The target was the type I restriction enzyme R protein N terminus (HSDR_N).

Target sequence: MPSWVRQHFVHFLLAHKGYPQALMANEVQVQLNGTKKRCDTVLYRRDLTARMIVEYKAPEIEITQKVFDQITRYNMVLKVDYLIVSNGLQHYCCRIDYEHNSYTFLQDIPEYQNL

Starting minibinder sequence: EEKEELSLTFNASPEDRRKLMALMMLLFQAMAKKKGGDLTFTKKEIKEIRKKLEKWAKKKGIKI

Predicted complex (target, then binder):
């Protein structure tokens, strides 16, 4: 993944969706099945619980089912409400409602104030 | 007015829920690619994706 894809997407969140930079962390380590893995970007609530995770791919790389599966595996640990996979050109976003056991595909990334 | 969200509600194992979410995301990518990368989907396109997810879920004994 080129670093430019992450920088572009993070800037988009900051500039156009109102996401606070202080609550976004890159390269967050998670423990999955006894192995240390790294999540590309995590957005936190003000209480420092994880709210959203983002994974990036280069624009020329096809996003496979394995990539989408990987982000769901990270979420077994982080249990966030929003999952995003972005290649810099498209952003695939899923909202998770744990109380109602529902997954919703979102056609647009929500404003931070609506998270 | 044609903007619609696909929402899946199910009673399934955590593993099957995770697989279903990954498949949903993959299907939306495939549809977007047919549209030149456009992530704005009509009701008909959402129904097509739901139908494919329901077919997969039925094979697993999952109701969505």
């Amino acid at each position: 993944m080129p670093s430019w894809v992450r920088q572009h997407f993070v800037h988009f969140l900051l500039a156009h969706k109102g996401y606070p930079q202080a609550l976004m962390a890159n390269e967050v380590q998670v423990q999955l099945n006894g192995t240390k893995k790294r999540c590309d970007t995590v957005l936190y609530r003000r209480d420092l619980t994880a709210r959203m995770i983002v994974e990036y791919k280069a624009p020329e790389i096809e996003i496979t089912q394995k990539v989408f599966d990987q982000i769901t595996r990270y979420n077994m640990v982080l249990k966030v409400d929003y999952l995003i996979v972005s290649n810099g050109l498209q952003h695939y976003c899923c909202r998770i409602d744990y109380e109602h056991n529902s997954y919703t595909f979102l056609q647009d990334i929500p404003e931070y104030q609506n998270l | 007015e044609e903007k619609e969200e696909l929402s899946l509600t199910f009673n399934a194992s955590p593993e099957d829920r995770r697989k279903l979410m990954a498949l949903m995301m993959l299907l939306f990518q495939a549809m977007a690619k047919k549209k030149g990368g456009d992530l704005t989907f009509t009701k008909k396109e959402i129904k097509e994706i739901r139908k494919k997810l329901e077919k997969w879920a039925k094979k697993k004994g999952i109701k969505i």

All structures and outcomes were computed rather than measured, with each effect judged by comparing predicted interfaces.

## Design 1: L23K

The L23K variant was set against the starting design, and its predicted binding was superior. Binder position 23, in the first helix, only grazed target Gln65 as either leucine or lysine, so its own contacts did not explain the gain. Elsewhere, binder Ser7 acquired a hydrogen bond to target Ser102 and binder Leu6 settled against target Phe105, while some other contacts lapsed. The edit was carried forward.

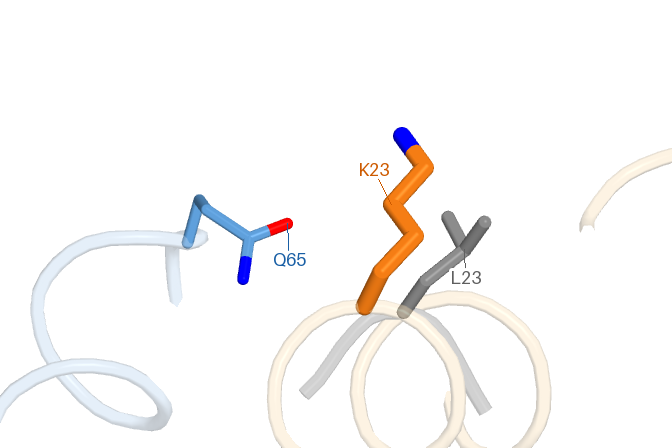
L23K beside target Gln65, with the old side chain in gray, the new one in orange and the target in blue. In every panel, a dashed line is a polar contact in that particular model; the description keeps to bonds found in a majority of the models.

## Design 2: M21H/A22K

When introduced into the best design so far, M21H/A22K severely impaired predicted binding. Binder Met21 had rested among target Thr72, Leu83, Ile96 and Tyr103, and binder Ala22 against target Phe68, Asp69 and Thr72. The variant could not be placed reliably. A polar ring may have suited the largely hydrophobic first site poorly, or lysine may have crowded the second, but the two effects could not be separated.

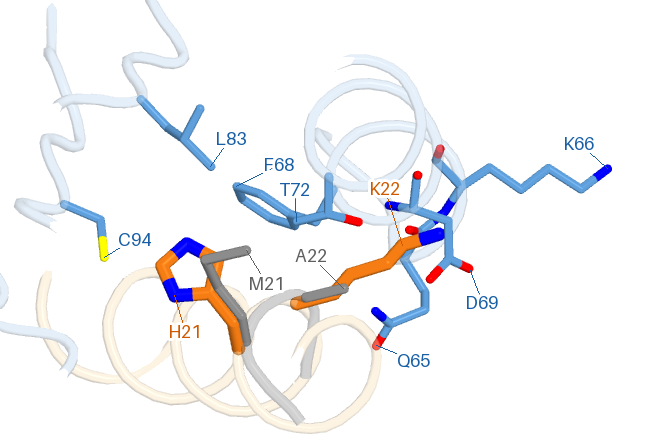
M21H/A22K laid onto the earlier design's pose, near target Phe68, Asp69, Thr72 and Leu83.

## Design 3: M24Y

For the binder carrying M24Y, the modelled association was strongly disfavored relative to the best design so far. Binder Met24 had lain against the aromatic rings of target Tyr103 and Phe105, and no dependable arrangement emerged with tyrosine. A flexible methionine could plausibly adapt to these rings where a broad, rigid side chain could not.

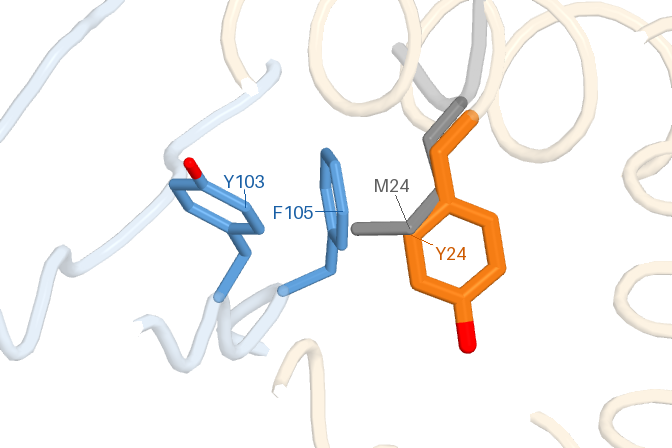
M24Y superimposed on the earlier design's pose, with target Tyr103 and Phe105.

## Design 4: A22S

Predicted affinity after A22S stood above that of the best design so far. Serine preserved the backbone hydrogen bond from this binder helix position to target Gln65 and remained against target Phe68. Its hydroxyl added hydrogen bonds to target Gln65 and Asp69, including the backbone of the latter. The gain probably came from reaching these polar partners with very little added volume, and the edit was retained.

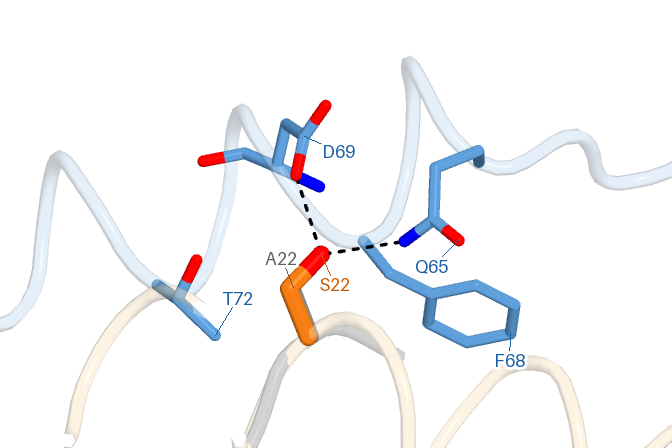
A22S among target Gln65, Phe68, Asp69 and Thr72.

## Design 5: R18F

The computed interaction made by the R18F variant lost much strength against the best design so far. Binder Arg18 had formed a salt bridge with target Asp69 and a hydrogen bond with target Thr72, despite lying near the like charge of target Arg73. Phenylalanine still touched target Thr72 and Met76 but could make neither polar interaction. Any relief from charge repulsion was apparently outweighed by these losses.

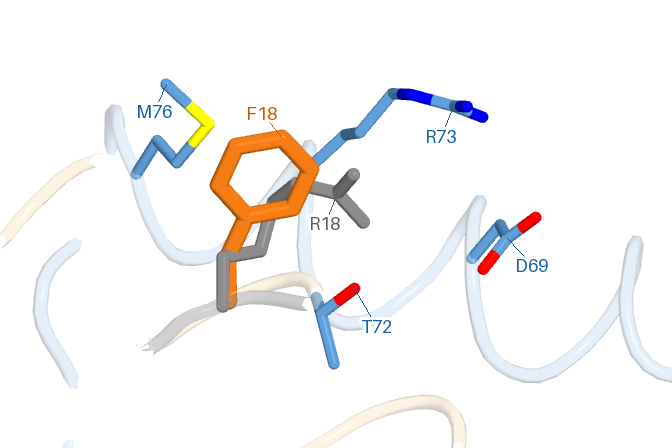
R18F with target Asp69, Thr72, Arg73 and Met76.

## Design 6: L8M/L26F

The L8M/L26F variant was predicted to engage the target more strongly than the best design so far did. In the binder's strand, Met8 kept the backbone pairing that leucine had made with target Tyr103. In its helix, Phe26 kept contact with target Gln65 and Phe68 and also reached target Thr64. The wider ring may have covered this surface better, although neither edit was tested alone. The improvement came even though binder Arg18 lost its salt bridge to target Asp69. Both edits were carried forward.

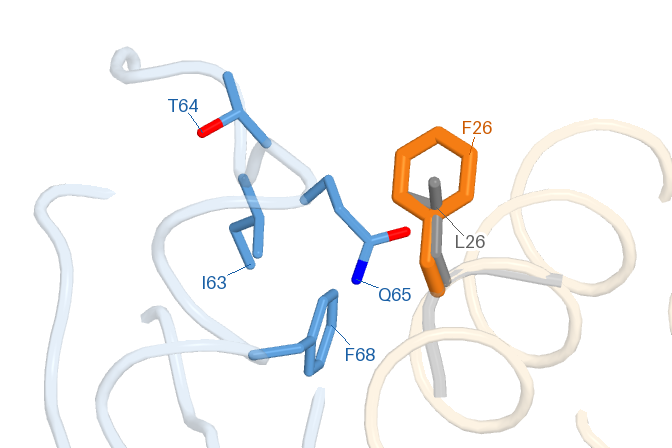
L26F alongside target Ile63, Thr64, Gln65 and Phe68.

## Design 7: M25K

Set against the best design so far, the M25K variant was far inferior in predicted binding. Met25, on the binder helix, had occupied a hydrophobic patch formed by target Phe68, Leu83 and Phe105. No trustworthy complex was obtained with lysine, probably because burying a charge among nonpolar side chains strips it of water without offering a partner in return.

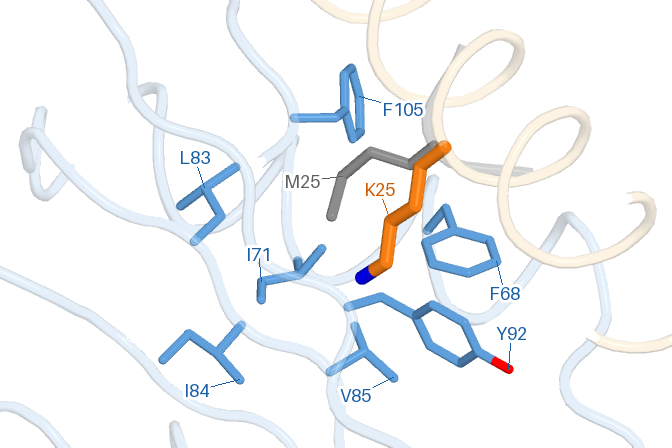
M25K laid onto the earlier design's pose, with target residues including Phe68, Leu83, Tyr92 and Phe105.

## Design 8: S22R

Introducing S22R into the best design so far greatly impaired modelled binding. Binder Arg22 formed a salt bridge with target Asp69 but gave up the hydrogen bonds that serine had made to target Gln65, Phe68 and Asp69. Binder Met25 and Phe26 also lost touch with target Leu83 and Thr64, respectively. This suggested that the long side chain disturbed the seating of the helix, at a cost that charge pairing could not repay.

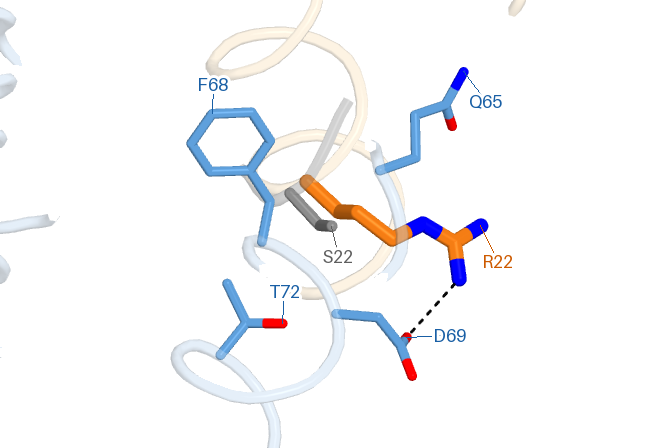
S22R facing target Gln65, Phe68, Asp69 and Thr72.

## Design 9: F10V

With F10V, the predicted association was on par with that of the best design so far. Like phenylalanine, valine at this binder strand position paired with the backbone of target Asn101 and leaned on target Tyr103. A smaller hydrophobic residue therefore seemed sufficient, but the edit offered no advantage and was not kept.

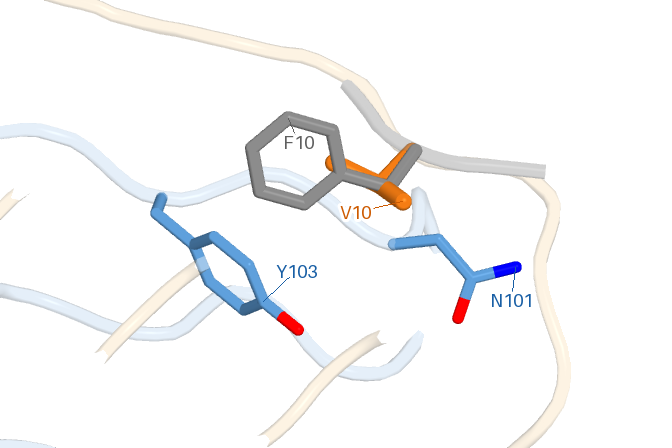
F10V next to target Asn101 and Tyr103.

## Design 10: L39I

Computed affinity after L39I stood level with that of the best design so far. From a binder loop, either isomer lay against target Tyr92 and Gln107, suggesting that this site was insensitive to where the side chain branched. The binder kept Leu39.

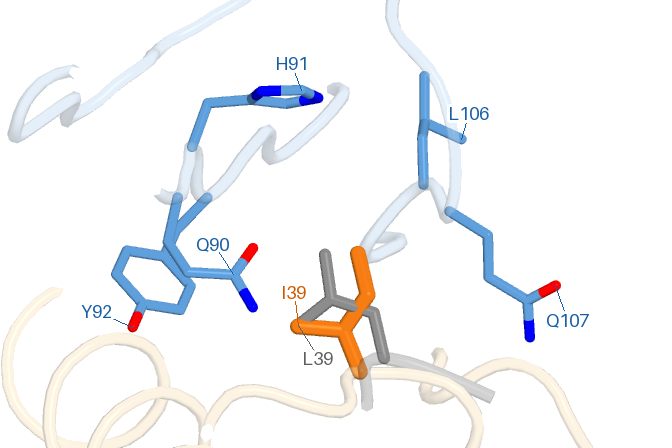
L39I with nearby target residues, including Tyr92 and Gln107.

## Design 11: S22Q

The modelled interaction of the S22Q variant lost strength against the best design so far. Binder Gln22 still hydrogen-bonded to target Gln65, but it met target Phe68 and Asp69 through packing alone. Polarity was evidently not enough, perhaps because the longer side chain carried its amide beyond the partners that the serine hydroxyl had reached.

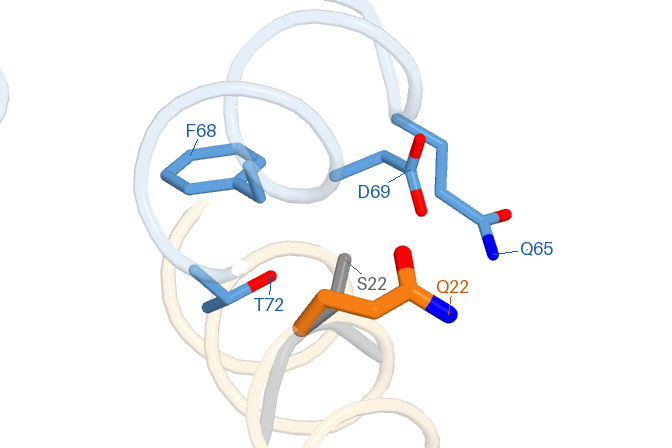
S22Q amid target Gln65, Phe68, Asp69 and Thr72.

## Design 12: F10V/S22H

The F10V/S22H variant was expected to engage the target far less strongly than the best design so far did. Binder Val10 preserved the contacts with target Asn101 and Tyr103, whereas binder His22 sat against target Gln65, Phe68 and Asp69 with none of serine's hydrogen bonds. Because F10V alone had been neutral, the bulky histidine was the likely cause.

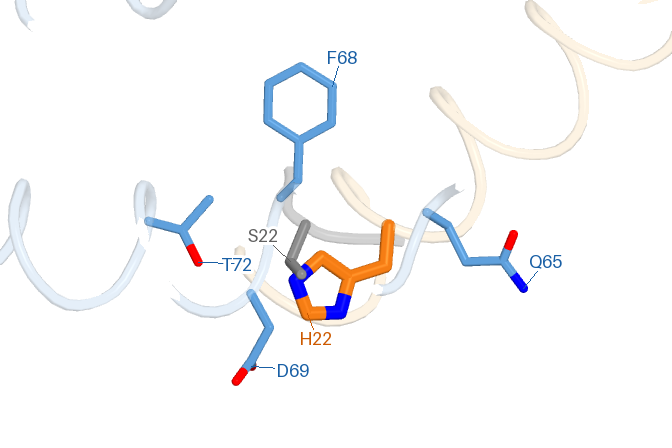
S22H beside target Gln65, Phe68, Asp69 and Thr72.

## Design 13: S7W

When the S7W variant was compared with the best design so far, its predicted binding was greatly inferior. Ser7, in the binder strand, had hydrogen-bonded to target Ser102 and Thr104 and to the backbone of target Tyr103. The variant's position on the target was uncertain. Tryptophan removed the hydroxyl, and its bulk may also have obstructed the pairing of the strands.

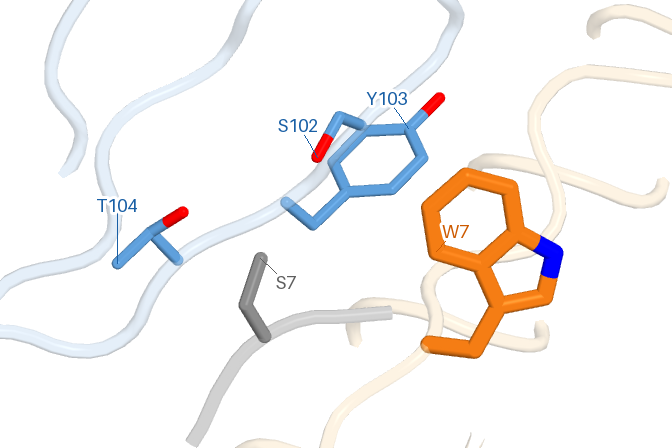
S7W overlaid on the earlier design's pose, with target Ser102, Tyr103 and Thr104.

## Design 14: F10Y

Placed in the best design so far, F10Y impaired computed binding. Binder Tyr10 kept the contacts with target Asn101 and Tyr103, so these did not account for the decline. Further along the chain, however, binder Leu6 lost its packing against target Phe105, and binder Ser7 its bond to the backbone of target Tyr103. The added hydroxyl may have shifted the strand in a way that the smaller, nonpolar valine had not.

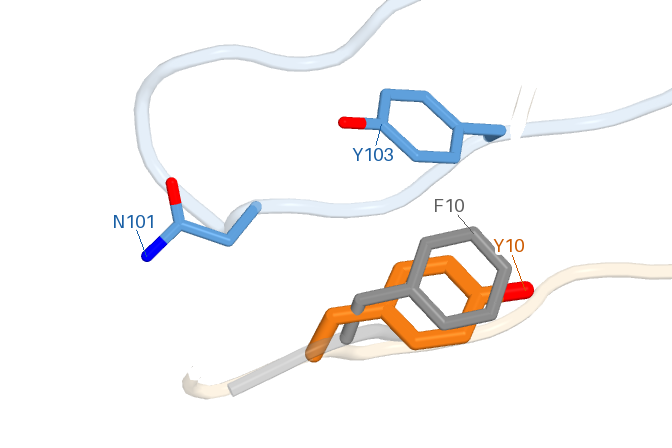
F10Y near target Asn101 and Tyr103.

## Design 15: M8Q

For the binder carrying M8Q, predicted association was heavily disfavored relative to the best design so far. Binder Met8 had been linked to target Tyr103 through the backbone, a bond that glutamine could in principle also form, and the variant gave no reliable structure. The contacts thus left the result unexplained, although the acceptance of both leucine and methionine suggested a need for a hydrophobic side chain.

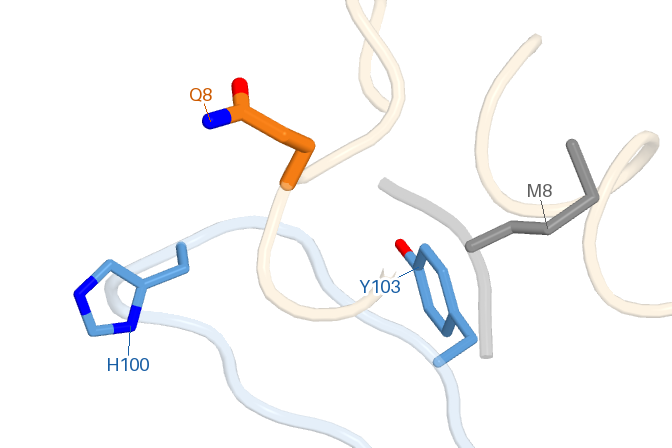
M8Q laid onto the earlier design's pose, with target His100 and Tyr103.

## Design 16: F28G

After F28G, predicted affinity rose above that of the best design so far. Phe28, on the binder helix, had contacted target Tyr92 and Phe105, whereas glycine only brushed the latter. Meanwhile, binder Glu5 gained packing against target Leu106 and Gln107 and a hydrogen bond to the Gln107 backbone. Glycine usually destabilizes a helix, but removing the ring may have let the binder's N-terminal segment settle more favorably. The edit was carried forward.

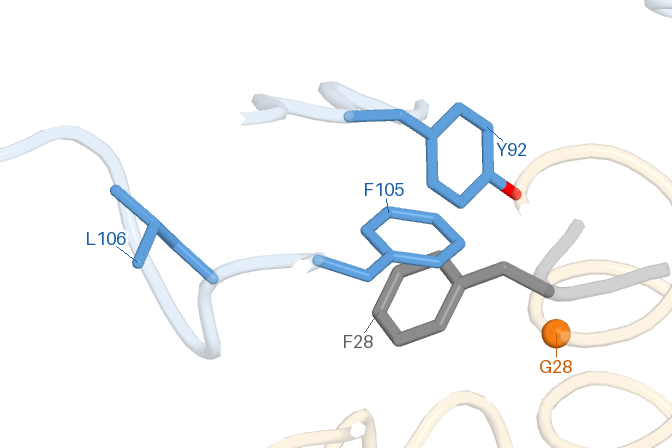
F28G with target Tyr92, Phe105 and Leu106.

## Design 17: G28S

The modelled interaction of the G28S variant kept the strength of the best design so far. Binder Ser28 restored packing against target Phe105, while contacts elsewhere were both gained and lost. The position seemed to favor a small residue without requiring glycine in particular. The binder retained Gly28.

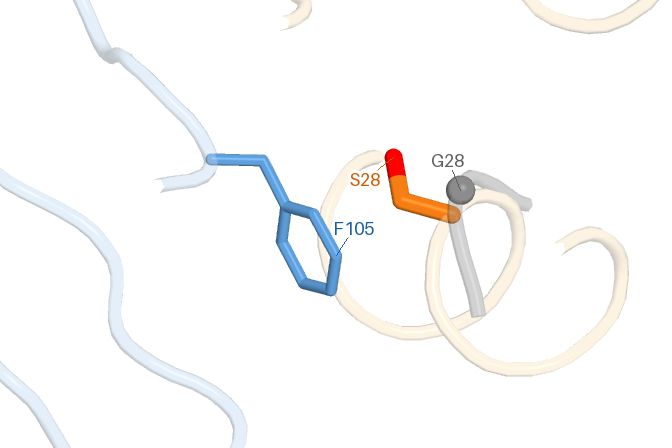
G28S next to target Phe105.

## Design 18: S22N

The S22N variant was predicted to engage the target less strongly than the best design so far did. Binder Asn22 hydrogen-bonded to target Asp69 and Thr72 but lost serine's bonds to target Gln65 and the Asp69 backbone. Binder Gln29 also ceased to pack against target Ile63 and Phe68. Even a modest enlargement appeared to unsettle the helix at this site, and the edit was not adopted.

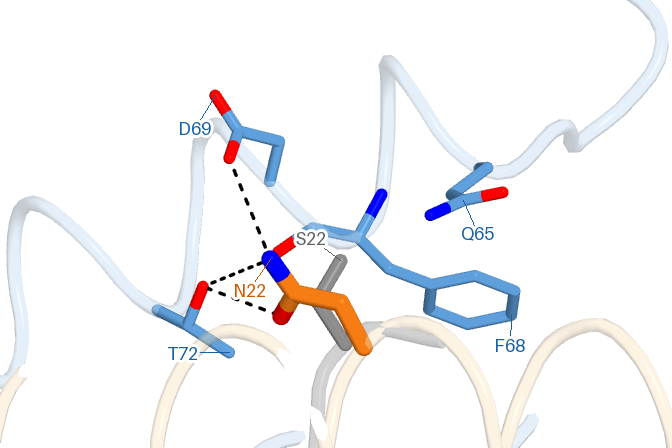
S22N among target Gln65, Phe68, Asp69 and Thr72.

## The resulting binder and the target's preferences

The best design overall was design 16, which carried L8M/A22S/L23K/L26F/F28G and far surpassed the starting design in predicted binding.

Final sequence: EEKEELSMTFNASPEDRRKLMSKMMFLGQAMAKKKGGDLTFTKKEIKEIRKKLEKWAKKKGIKI

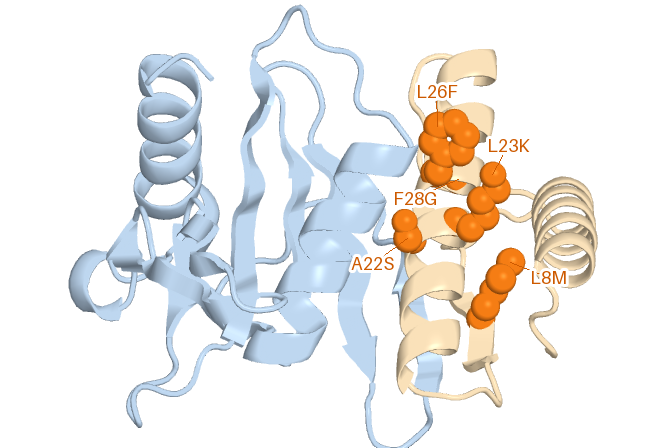
The final complex, with the target in pale blue, the binder in pale orange and the side chains that differ from the start as orange spheres.

The predictions favored a binder that paired a strand with the target and laid a helix beside it. The backbones of binder residues 6, 8 and 10 bonded to target Phe105, Tyr103 and Asn101, respectively. Along this segment, the preferred side chains were a small hydroxyl-bearing one at position 7, leucine or methionine at position 8, and phenylalanine or valine at position 10.

On the binder helix, the predictions favored flexible, nonpolar methionines at positions 21, 24 and 25, facing the hydrophobic surface around target Phe68, Leu83, Cys94 and Tyr103, although position 21 was never edited alone. Binder Arg18 was preferred to phenylalanine near target Thr72. Binder position 22 was best served by serine, which was compact yet able to bond to target Gln65 and Asp69. A small residue was favored at binder position 28, and leucine and isoleucine served equally at loop position 39. Binder Lys23 helped for no evident reason, and Phe26 was supported only as part of a pair of edits.

In the binder, the predictions argued against anything larger than serine at position 22, lysine at position 25, glutamine at position 8, tyrosine at position 10, and aromatic bulk at positions 7, 18, 24 and 28.